# Varying a nanobody against a cupin domain protein

The target, a cupin domain protein: MIRKKSELQVEVKENLNGGIGKVKLENIIQNEELKGKGRLFKRVALPVGSSIGVHDHTTDFEVYYILKGKGKVFDNGEFVEVNEGDVVYTADGEKHSIENIGEEDLEFVALVLYM

The starting nanobody, numbered sequentially rather than by an antibody scheme: EVQLVESGGGLVQPGGSLTLSCAASGFDVSIYFMAWYRQAPGKKRELVAGITFVGRLYYDDSVKGRFTISRDNAKNSVYLQMNSLRAEDTAVYYCARISGSLDDENNDVWGQGTLVTVSS

Co-folded model of the target and the binder:
């Protein structure tokens, strides 16, 4: 089956991280279509000044693949800038947060798979 | 256990000052977006001020120049210094940890609130 971009399920969340704009979540596939292998596979547009916190990853792992914009990630005591093409990998009980520190939307693909 | 406890509310005259405190336990304030919200009677809860984990500050236009948010990582606490208080600042003030989630889970943490009354 082929799903065209206009048919993708899109969710818009308000009041994330200081109420700046709206976070757009586009399902690359539906959560149910992951067939219990993962939690989510989405394209995310994170407005300027917004952030996403990551909880403990004891039963899953998380990947962000940066498509556009500039982010800042807290990674085990260090703040690291991420840009187009960079990958954020979170596993083994680690916690990462990502914040849009650029002047445009920070766009990335998010994948969470179960272990 | 994750918890936020606000303090410092009270009755104050117009033009006065108050400092609100928010003590966090069970998590590290330095790696989350921490914010103060307020809710006046009959109104929706609104964001007043926020501090991101990288230290970027946000203020609602109605409080810019009068309110200052700060974070003390050693005490695991967040503060709101409120100066030049006005009657329209009367509200219950809430400390919040805003986590943002890519799924439908809401992982935001809220305190119970502290009342600020500005009245002559």
């Amino acid at each position: 089956m082929i799903r065209k971009k206009s048919e993708l399920q899109v969710e818009v969340k308000e009041n994330l991280n200081g109420g700046i704009g709206k976070v757009k979540l586009e399902n690359i596939i539906q959560n149910e279509e992951l067939k219990g292998k993962g939690r989510l596979f989405k394209r995310v547009a994170l407005p300027v000044g917004s952030s996403i916190g990551v909880h403990d990853h004891t039963t899953d792992f998380e990947v962000y693949y940066i498509l556009k914009g500039k982010g800042k990630v807290f990674d085990n005591g260090e703040f690291v800038e991420v840009n187009e093409g960079d990958v954020v990998y979170t596993a083994d009980g680690e916690k990462h947060s990502i914040e849009n520190i650029g002047e445009e939307d920070l766009e990335f693909v998010a994948l969470v798979l179960y272990m | 256990e994750v918890q936020l406890v606000e303090s410092g509310g009270g009755l104050v005259q117009p033009g006065g000052s108050l400092t609100l405190s928010c003590a966090a336990s069970g998590f590290d304030v330095s790696i989350y977006f921490m914010a103060w919200y307020r809710q006046a009677p009959g109104k929706k809860r609104e964001l007043v001020a926020g501090i991101t984990f990288v230290g970027r500050l946000y203020y609602d236009d109605s409080v810019k120049g009068r309110f200052t948010i700060s974070r003390d990582n050693a005490k695991n606490s967040v503060y709101l210094q409120m100066n030049s208080l006005r009657a329209e600042d009367t509200a219950v003030y809430y400390c919040a940890r805003i986590s943002g989630s890519l799924d439908d889970e809401n992982n935001d943490v809220w305190g119970q609130g502290t009342l600020v009354t500005v009245s002559s």

All structures and binding effects described here were computed, not measured.

## Round 1: F33Q+G100N

The nanobody's Phe33, in CDR1, rested against target Asn17 and Gly18, while Gly100 in CDR3 only brushed the target. With F33Q+G100N, predicted binding improved, and this variant became the working design.

Gln33 lay against target Leu16. Asn100 touched target Val23 and hydrogen-bonded to Asn15 and the backbones of Ser51 and Gly53. Filling the space beside the glycine may have helped, though neither substitution was tested alone.

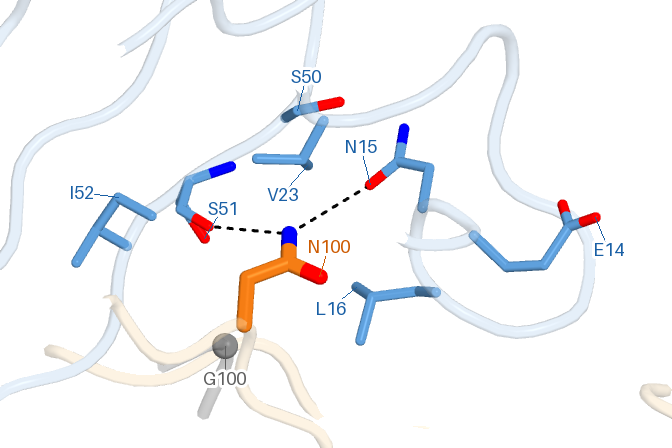
G100N near target Asn15, Val23 and Ser51, with the old residue gray, the new one orange and target residues blue. Only one of the repeated predictions is pictured each time, with dashes for its possible hydrogen bonds; only those that persist from model to model count as bonds in the text.

## Round 2: T52N

Thr52 in CDR2 sat against target Glu99 and hydrogen-bonded to it. Predicted affinity fell sharply with T52N, so threonine stayed.

No reliable bound arrangement emerged. Threonine's short reach may place its hydroxyl just where the carboxylate needs it, a geometry an amide would struggle to copy.

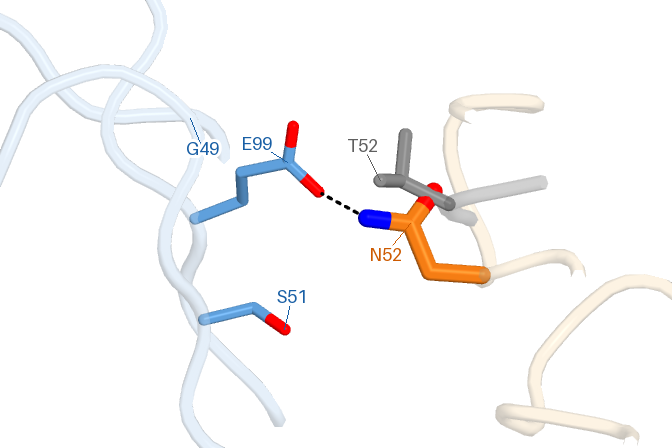
T52N with target Gly49, Ser51 and Glu99.

## Round 3: S99N

Ser99 in CDR3 only grazed target Leu16 and Gly53. S99N seemed neutral for modelled binding and was not kept.

Asparagine made fuller contact with target Gly53, but that apparently added little.

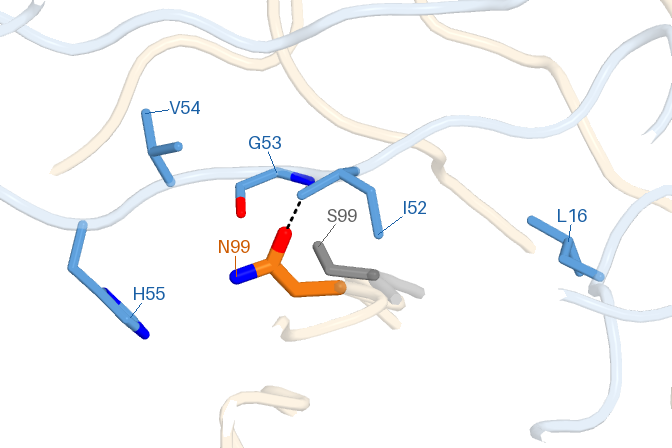
S99N with target Leu16, Gly53 and His55.

## Round 4: I31W

Ile31 in CDR1 leaned on target Phe74 and made a backbone hydrogen bond to Ser97. The I31W variant showed reduced predicted binding and was set aside.

Tryptophan kept the Phe74 contact and reached target Val54 and Lys95, but the hydrogen bond disappeared, as did the contact between nanobody Ile98 and target Leu16. The bulky ring may have nudged the nanobody out of position.

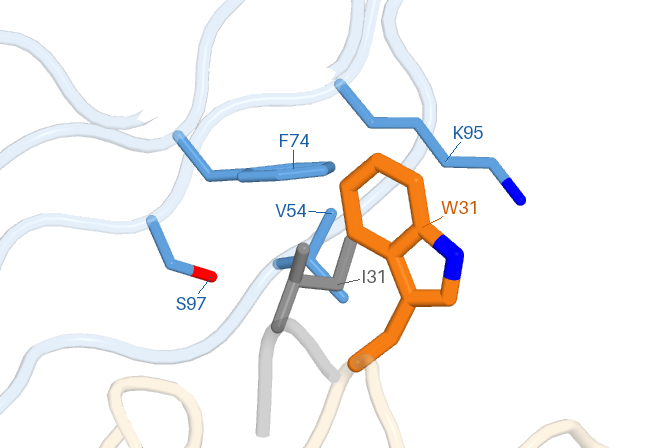
I31W with target Val54, Phe74, Lys95 and Ser97.

## Round 5: E105S

Glu105 in CDR3 had only glancing contact with target Arg39 and His55. Binding after E105S was predicted to be comparable, and the working design stayed as it was.

Serine still skimmed His55. The glutamate's charge probably contributed little, despite the nearby arginine.

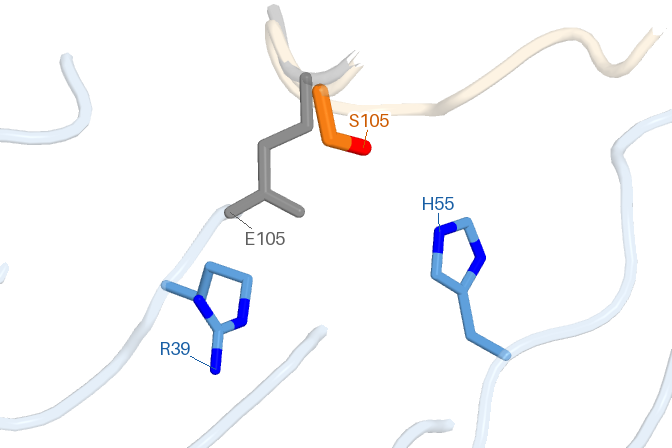
E105S with target Arg39 and His55.

## Round 6: Y58F+N100D

Tyr58 in CDR2 scarcely reached target Gly18, while the nanobody's Asn100 engaged Asn15, Val23, Ser51 and Gly53. With Y58F+N100D, computed binding weakened, and both substitutions were dropped.

Phe58 settled against target Leu16, Asn17 and Gly18, but Asp100 retained only the backbone bond to Gly53. Placing a charge near the hydrophobic Val23 could be costly, although the pairing leaves the cause uncertain.

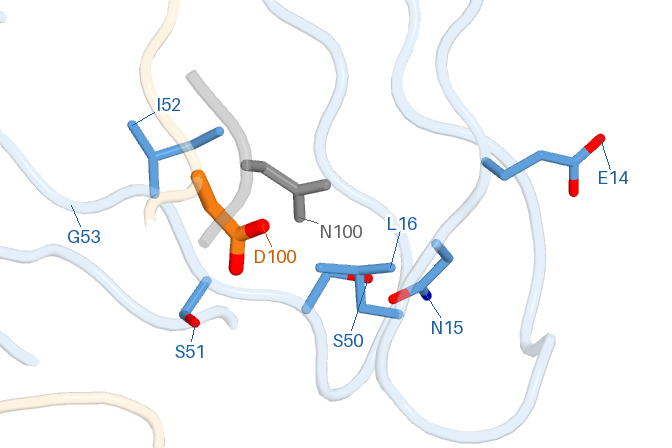
N100D with target Asn15, Ser51 and Gly53.

## Round 7: V54Y

Val54 in CDR2 nestled among target Lys72, Phe79, Glu99 and Ile101, with a backbone hydrogen bond to Glu99. Predicted affinity went down with V54Y, so valine remained.

Tyrosine kept the bond but lost Phe79, and nanobody Leu102 lost touch with target Leu40. A large ring here may shift the fit as far away as CDR3.

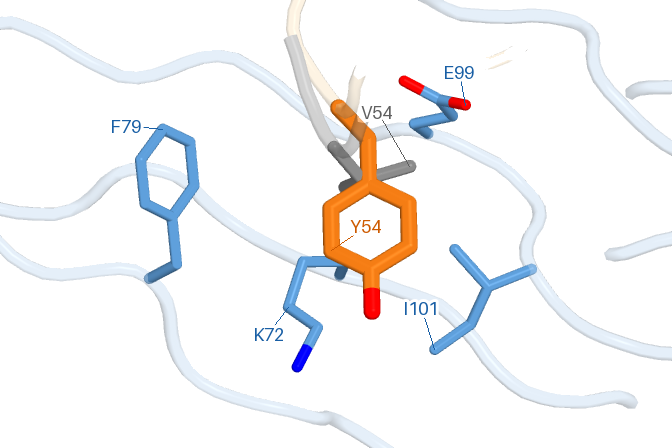
V54Y with target Lys72, Phe79, Glu99 and Ile101.

## Round 8: L102Y

Leu102 in CDR3 sat in a hydrophobic pocket formed by target Leu40, Val44, Ile52 and Tyr64, its backbone bonded to Lys42. L102Y seemed to hurt modelled binding badly and was rejected.

The complex could not be predicted with confidence. Tyrosine is plausibly too long and rigid for a pocket that suits leucine.

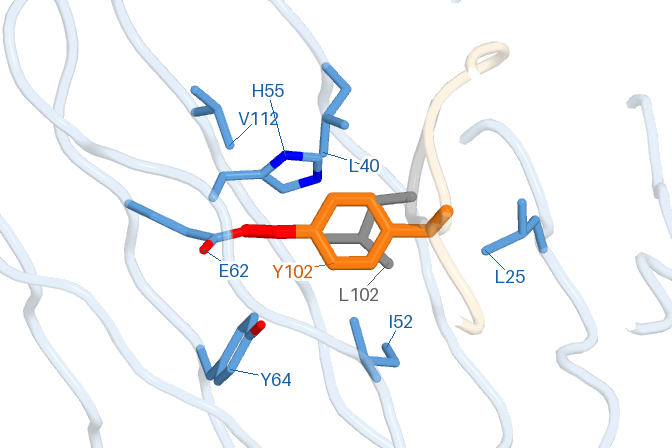
L102Y with target Leu40, Ile52, Glu62 and Tyr64.

## Round 9: V54W

The nanobody's Val54, still against target Lys72, Phe79, Glu99 and Ile101, next became tryptophan. The V54W variant showed weaker predicted binding and was not carried forward.

All of those local contacts survived, but nanobody Leu102 parted from target Tyr64. Both aromatic replacements thus disturbed the leucine pocket, suggesting that a compact residue at 54 lets both loops sit well.

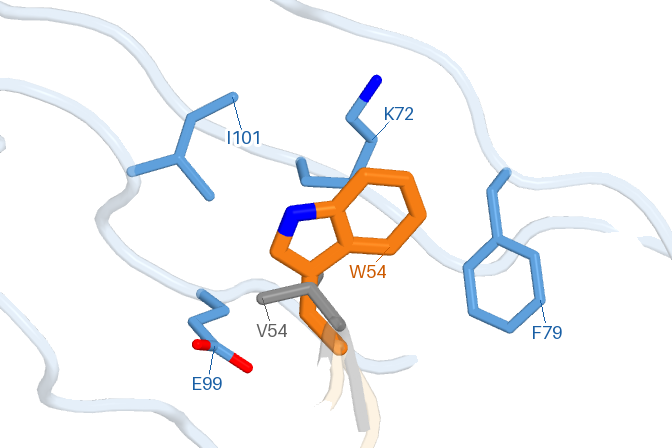
V54W with target Lys72, Phe79, Glu99 and Ile101.

## Round 10: R56G+D103N

Arg56 in CDR2 lay on target Gly49, and Asp103 in CDR3 made a backbone hydrogen bond to target Lys13. Binding after R56G+D103N was expected to be far poorer, so neither was kept.

Gly56 had no stable contact, and Asn103 traded the Lys13 bond for contact with Arg39. Gains elsewhere, including a salt bridge from nanobody Asp104 to target Lys13, apparently could not compensate. Glycine may also have loosened CDR2, but either substitution could be responsible.

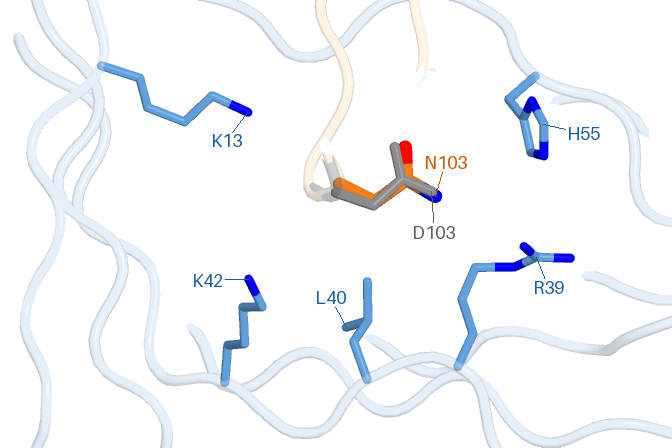
D103N with target Lys13, Arg39 and Lys42.

## Round 11: R56L+D104W

The nanobody's Arg56 touched target Gly49, while Asp104 in CDR3 sat near another negative charge, target Glu11. With R56L+D104W, predicted binding weakened greatly, and the pair was discarded.

There was no trustworthy complex to inspect. Any relief from charge repulsion was presumably outweighed by tryptophan's bulk, the loss of arginine, or both.

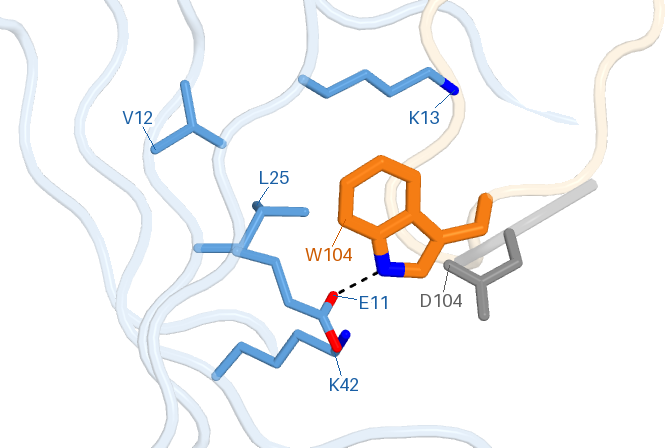
D104W with target Glu11, Lys13 and Lys42.

## Round 12: F53M

Phe53 in CDR2 covered target Ser51, Phe79, Ser97, Ile98 and Glu99. Predicted affinity rose with F53M, which joined the working design.

Methionine kept Phe79, Ser97 and Glu99 and made a backbone hydrogen bond to Glu99, while nanobody Tyr58 reached target Leu16. The flexible side chain touched less of the target, but may have let the backbone settle more favorably.

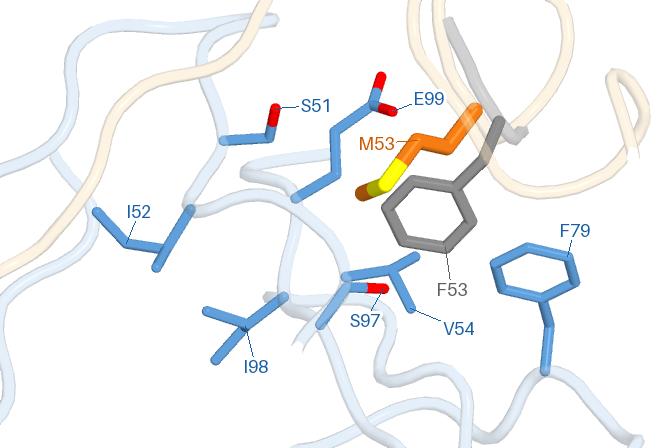
F53M with target Phe79, Ser97 and Glu99.

## Round 13: T52Q+L102I

The nanobody's Thr52 hydrogen-bonded to target Glu99, and its Leu102 filled the hydrophobic pocket. T52Q+L102I appeared very damaging to computed binding and was left behind.

Gln52 lost the Glu99 bond, bonding instead to the backbones of target Gly18 and Gly49. Ile102 stayed in the pocket but exchanged target Tyr64 for Leu25. The loss echoes T52N, though isoleucine's different branching may also have mattered.

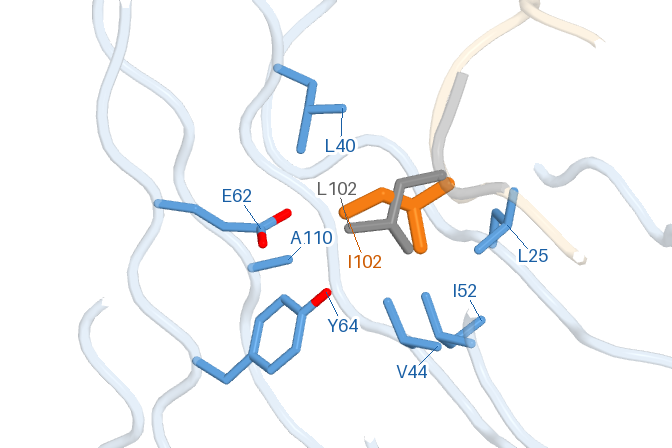
L102I with target Leu25, Leu40, Val44, Ile52 and Tyr64.

## Round 14: R56Y+L102N

This round replaced the nanobody's Arg56, beside target Gly49, and its pocket-filling Leu102. The R56Y+L102N variant showed greatly reduced predicted binding, leaving the working design unchanged.

No dependable binding mode was found. Burying a polar amide among hydrophobic side chains is a likely penalty, but it cannot be separated from the effect of Tyr56.

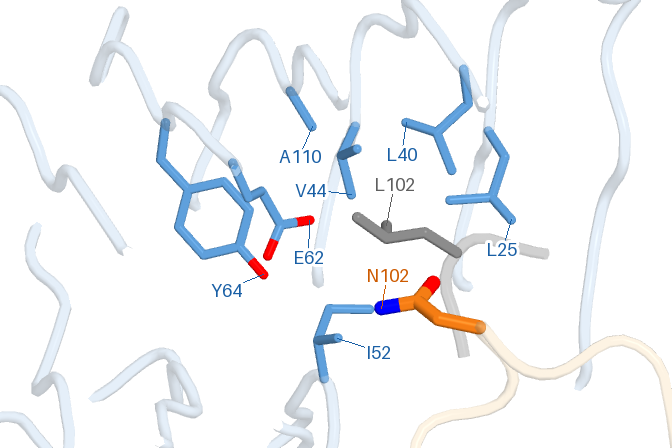
L102N laid onto the working design's pose, with target Leu40, Val44, Ile52 and Tyr64.

## Round 15: S30G

Ser30 in CDR1 made marginal contact with target Phe79. Binding after S30G was expected to be similar, and serine was retained.

Glycine remained just as peripheral, suggesting that this side chain does little. Nanobody Tyr58 lost contact with target Leu16 at no evident cost.

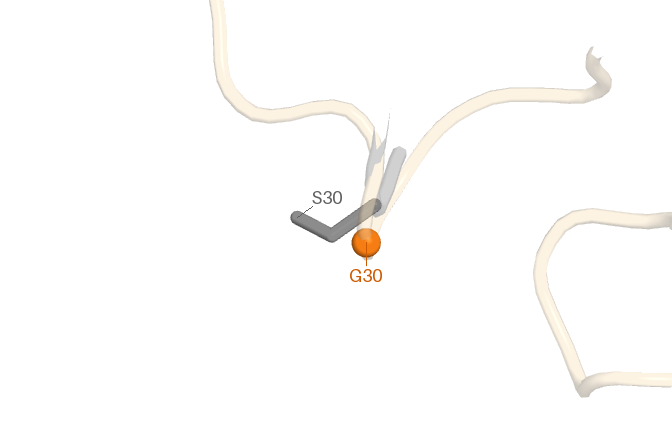
S30G, with no target residue near enough to be drawn.

## Round 16: D103M

The nanobody's Asp103 held target Lys13 through a backbone hydrogen bond. With D103M, modelled binding weakened, so aspartate stayed.

Methionine lay against target Arg39 and His55 instead, and neighboring Leu102 lost both its contact with target Leu40 and its backbone bond to Lys42. The Lys13 bond had also vanished in the variant carrying Asn103, so aspartate may help hold the loop's shape.

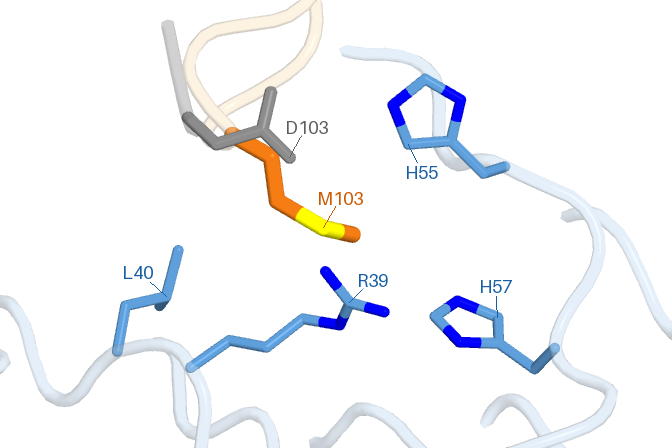
D103M with target Arg39, Leu40 and His55.

## Round 17: N100L

In the working design, Asn100 now touched target Leu16 and hydrogen-bonded to Ser50 and the backbones of Ser51 and Gly53. Predicted affinity went up with N100L, and it was adopted.

Leucine kept the backbone bond to Gly53 and fitted against target Glu14, Asn15 and Val23. Nanobody Gln33 gained a hydrogen bond to Asn15 and, along with framework Leu47, met target Leu16, while Tyr58 left Leu16 and Asn17. Filling this space with a nonpolar group seems to have been worth more than asparagine's side-chain bonds.

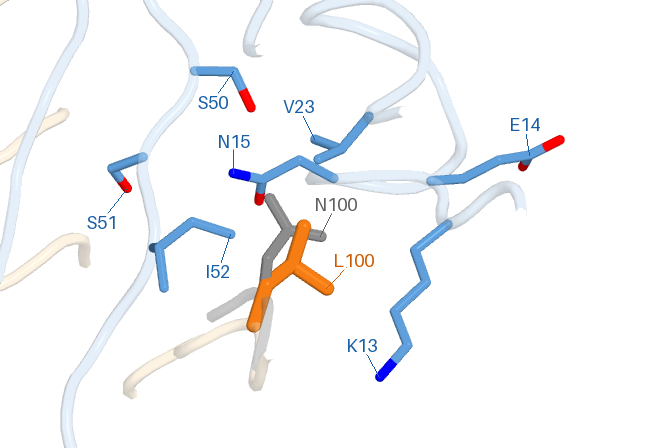
N100L with target Glu14, Asn15 and Val23.

## F33Q+F53M+G100L: what this target wants

The best design overall: EVQLVESGGGLVQPGGSLTLSCAASGFDVSIYQMAWYRQAPGKKRELVAGITMVGRLYYDDSVKGRFTISRDNAKNSVYLQMNSLRAEDTAVYYCARISLSLDDENNDVWGQGTLVTVSS

Its predicted binding was far better than that of the start, and its interface was modelled with confidence.

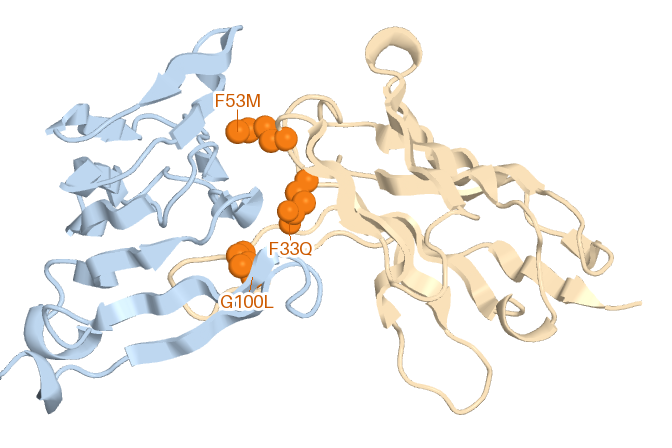
The whole final complex, with the target pale blue, the nanobody pale orange and the side chains from F33Q+F53M+G100L as orange spheres.

In CDR3, the predictions favor leucine at 102 for the target's Leu40, Val44, Ile52 and Tyr64 pocket, and another leucine at 100 beside target Val23. They also favor Asp103, which seems to support the loop's backbone bonds to target Lys13 and Lys42.

In CDR2, they favor a close fit around target Glu99: the hydroxyl of Thr52, a flexible Met53 and a compact Val54. Arg56 looks worth keeping, though it was only replaced alongside other substitutions. In CDR1, Ile31 suits target Phe74, and Gln33 offers Asn15 a polar partner, although its own contribution was never isolated.

The predictions argue against large aromatics at nanobody positions 31, 54 and 102 and amides at 52, and more tentatively against a charge at 100 or a polar residue at 102. The substitutions tried at 30, 99 and 105 made little predicted difference.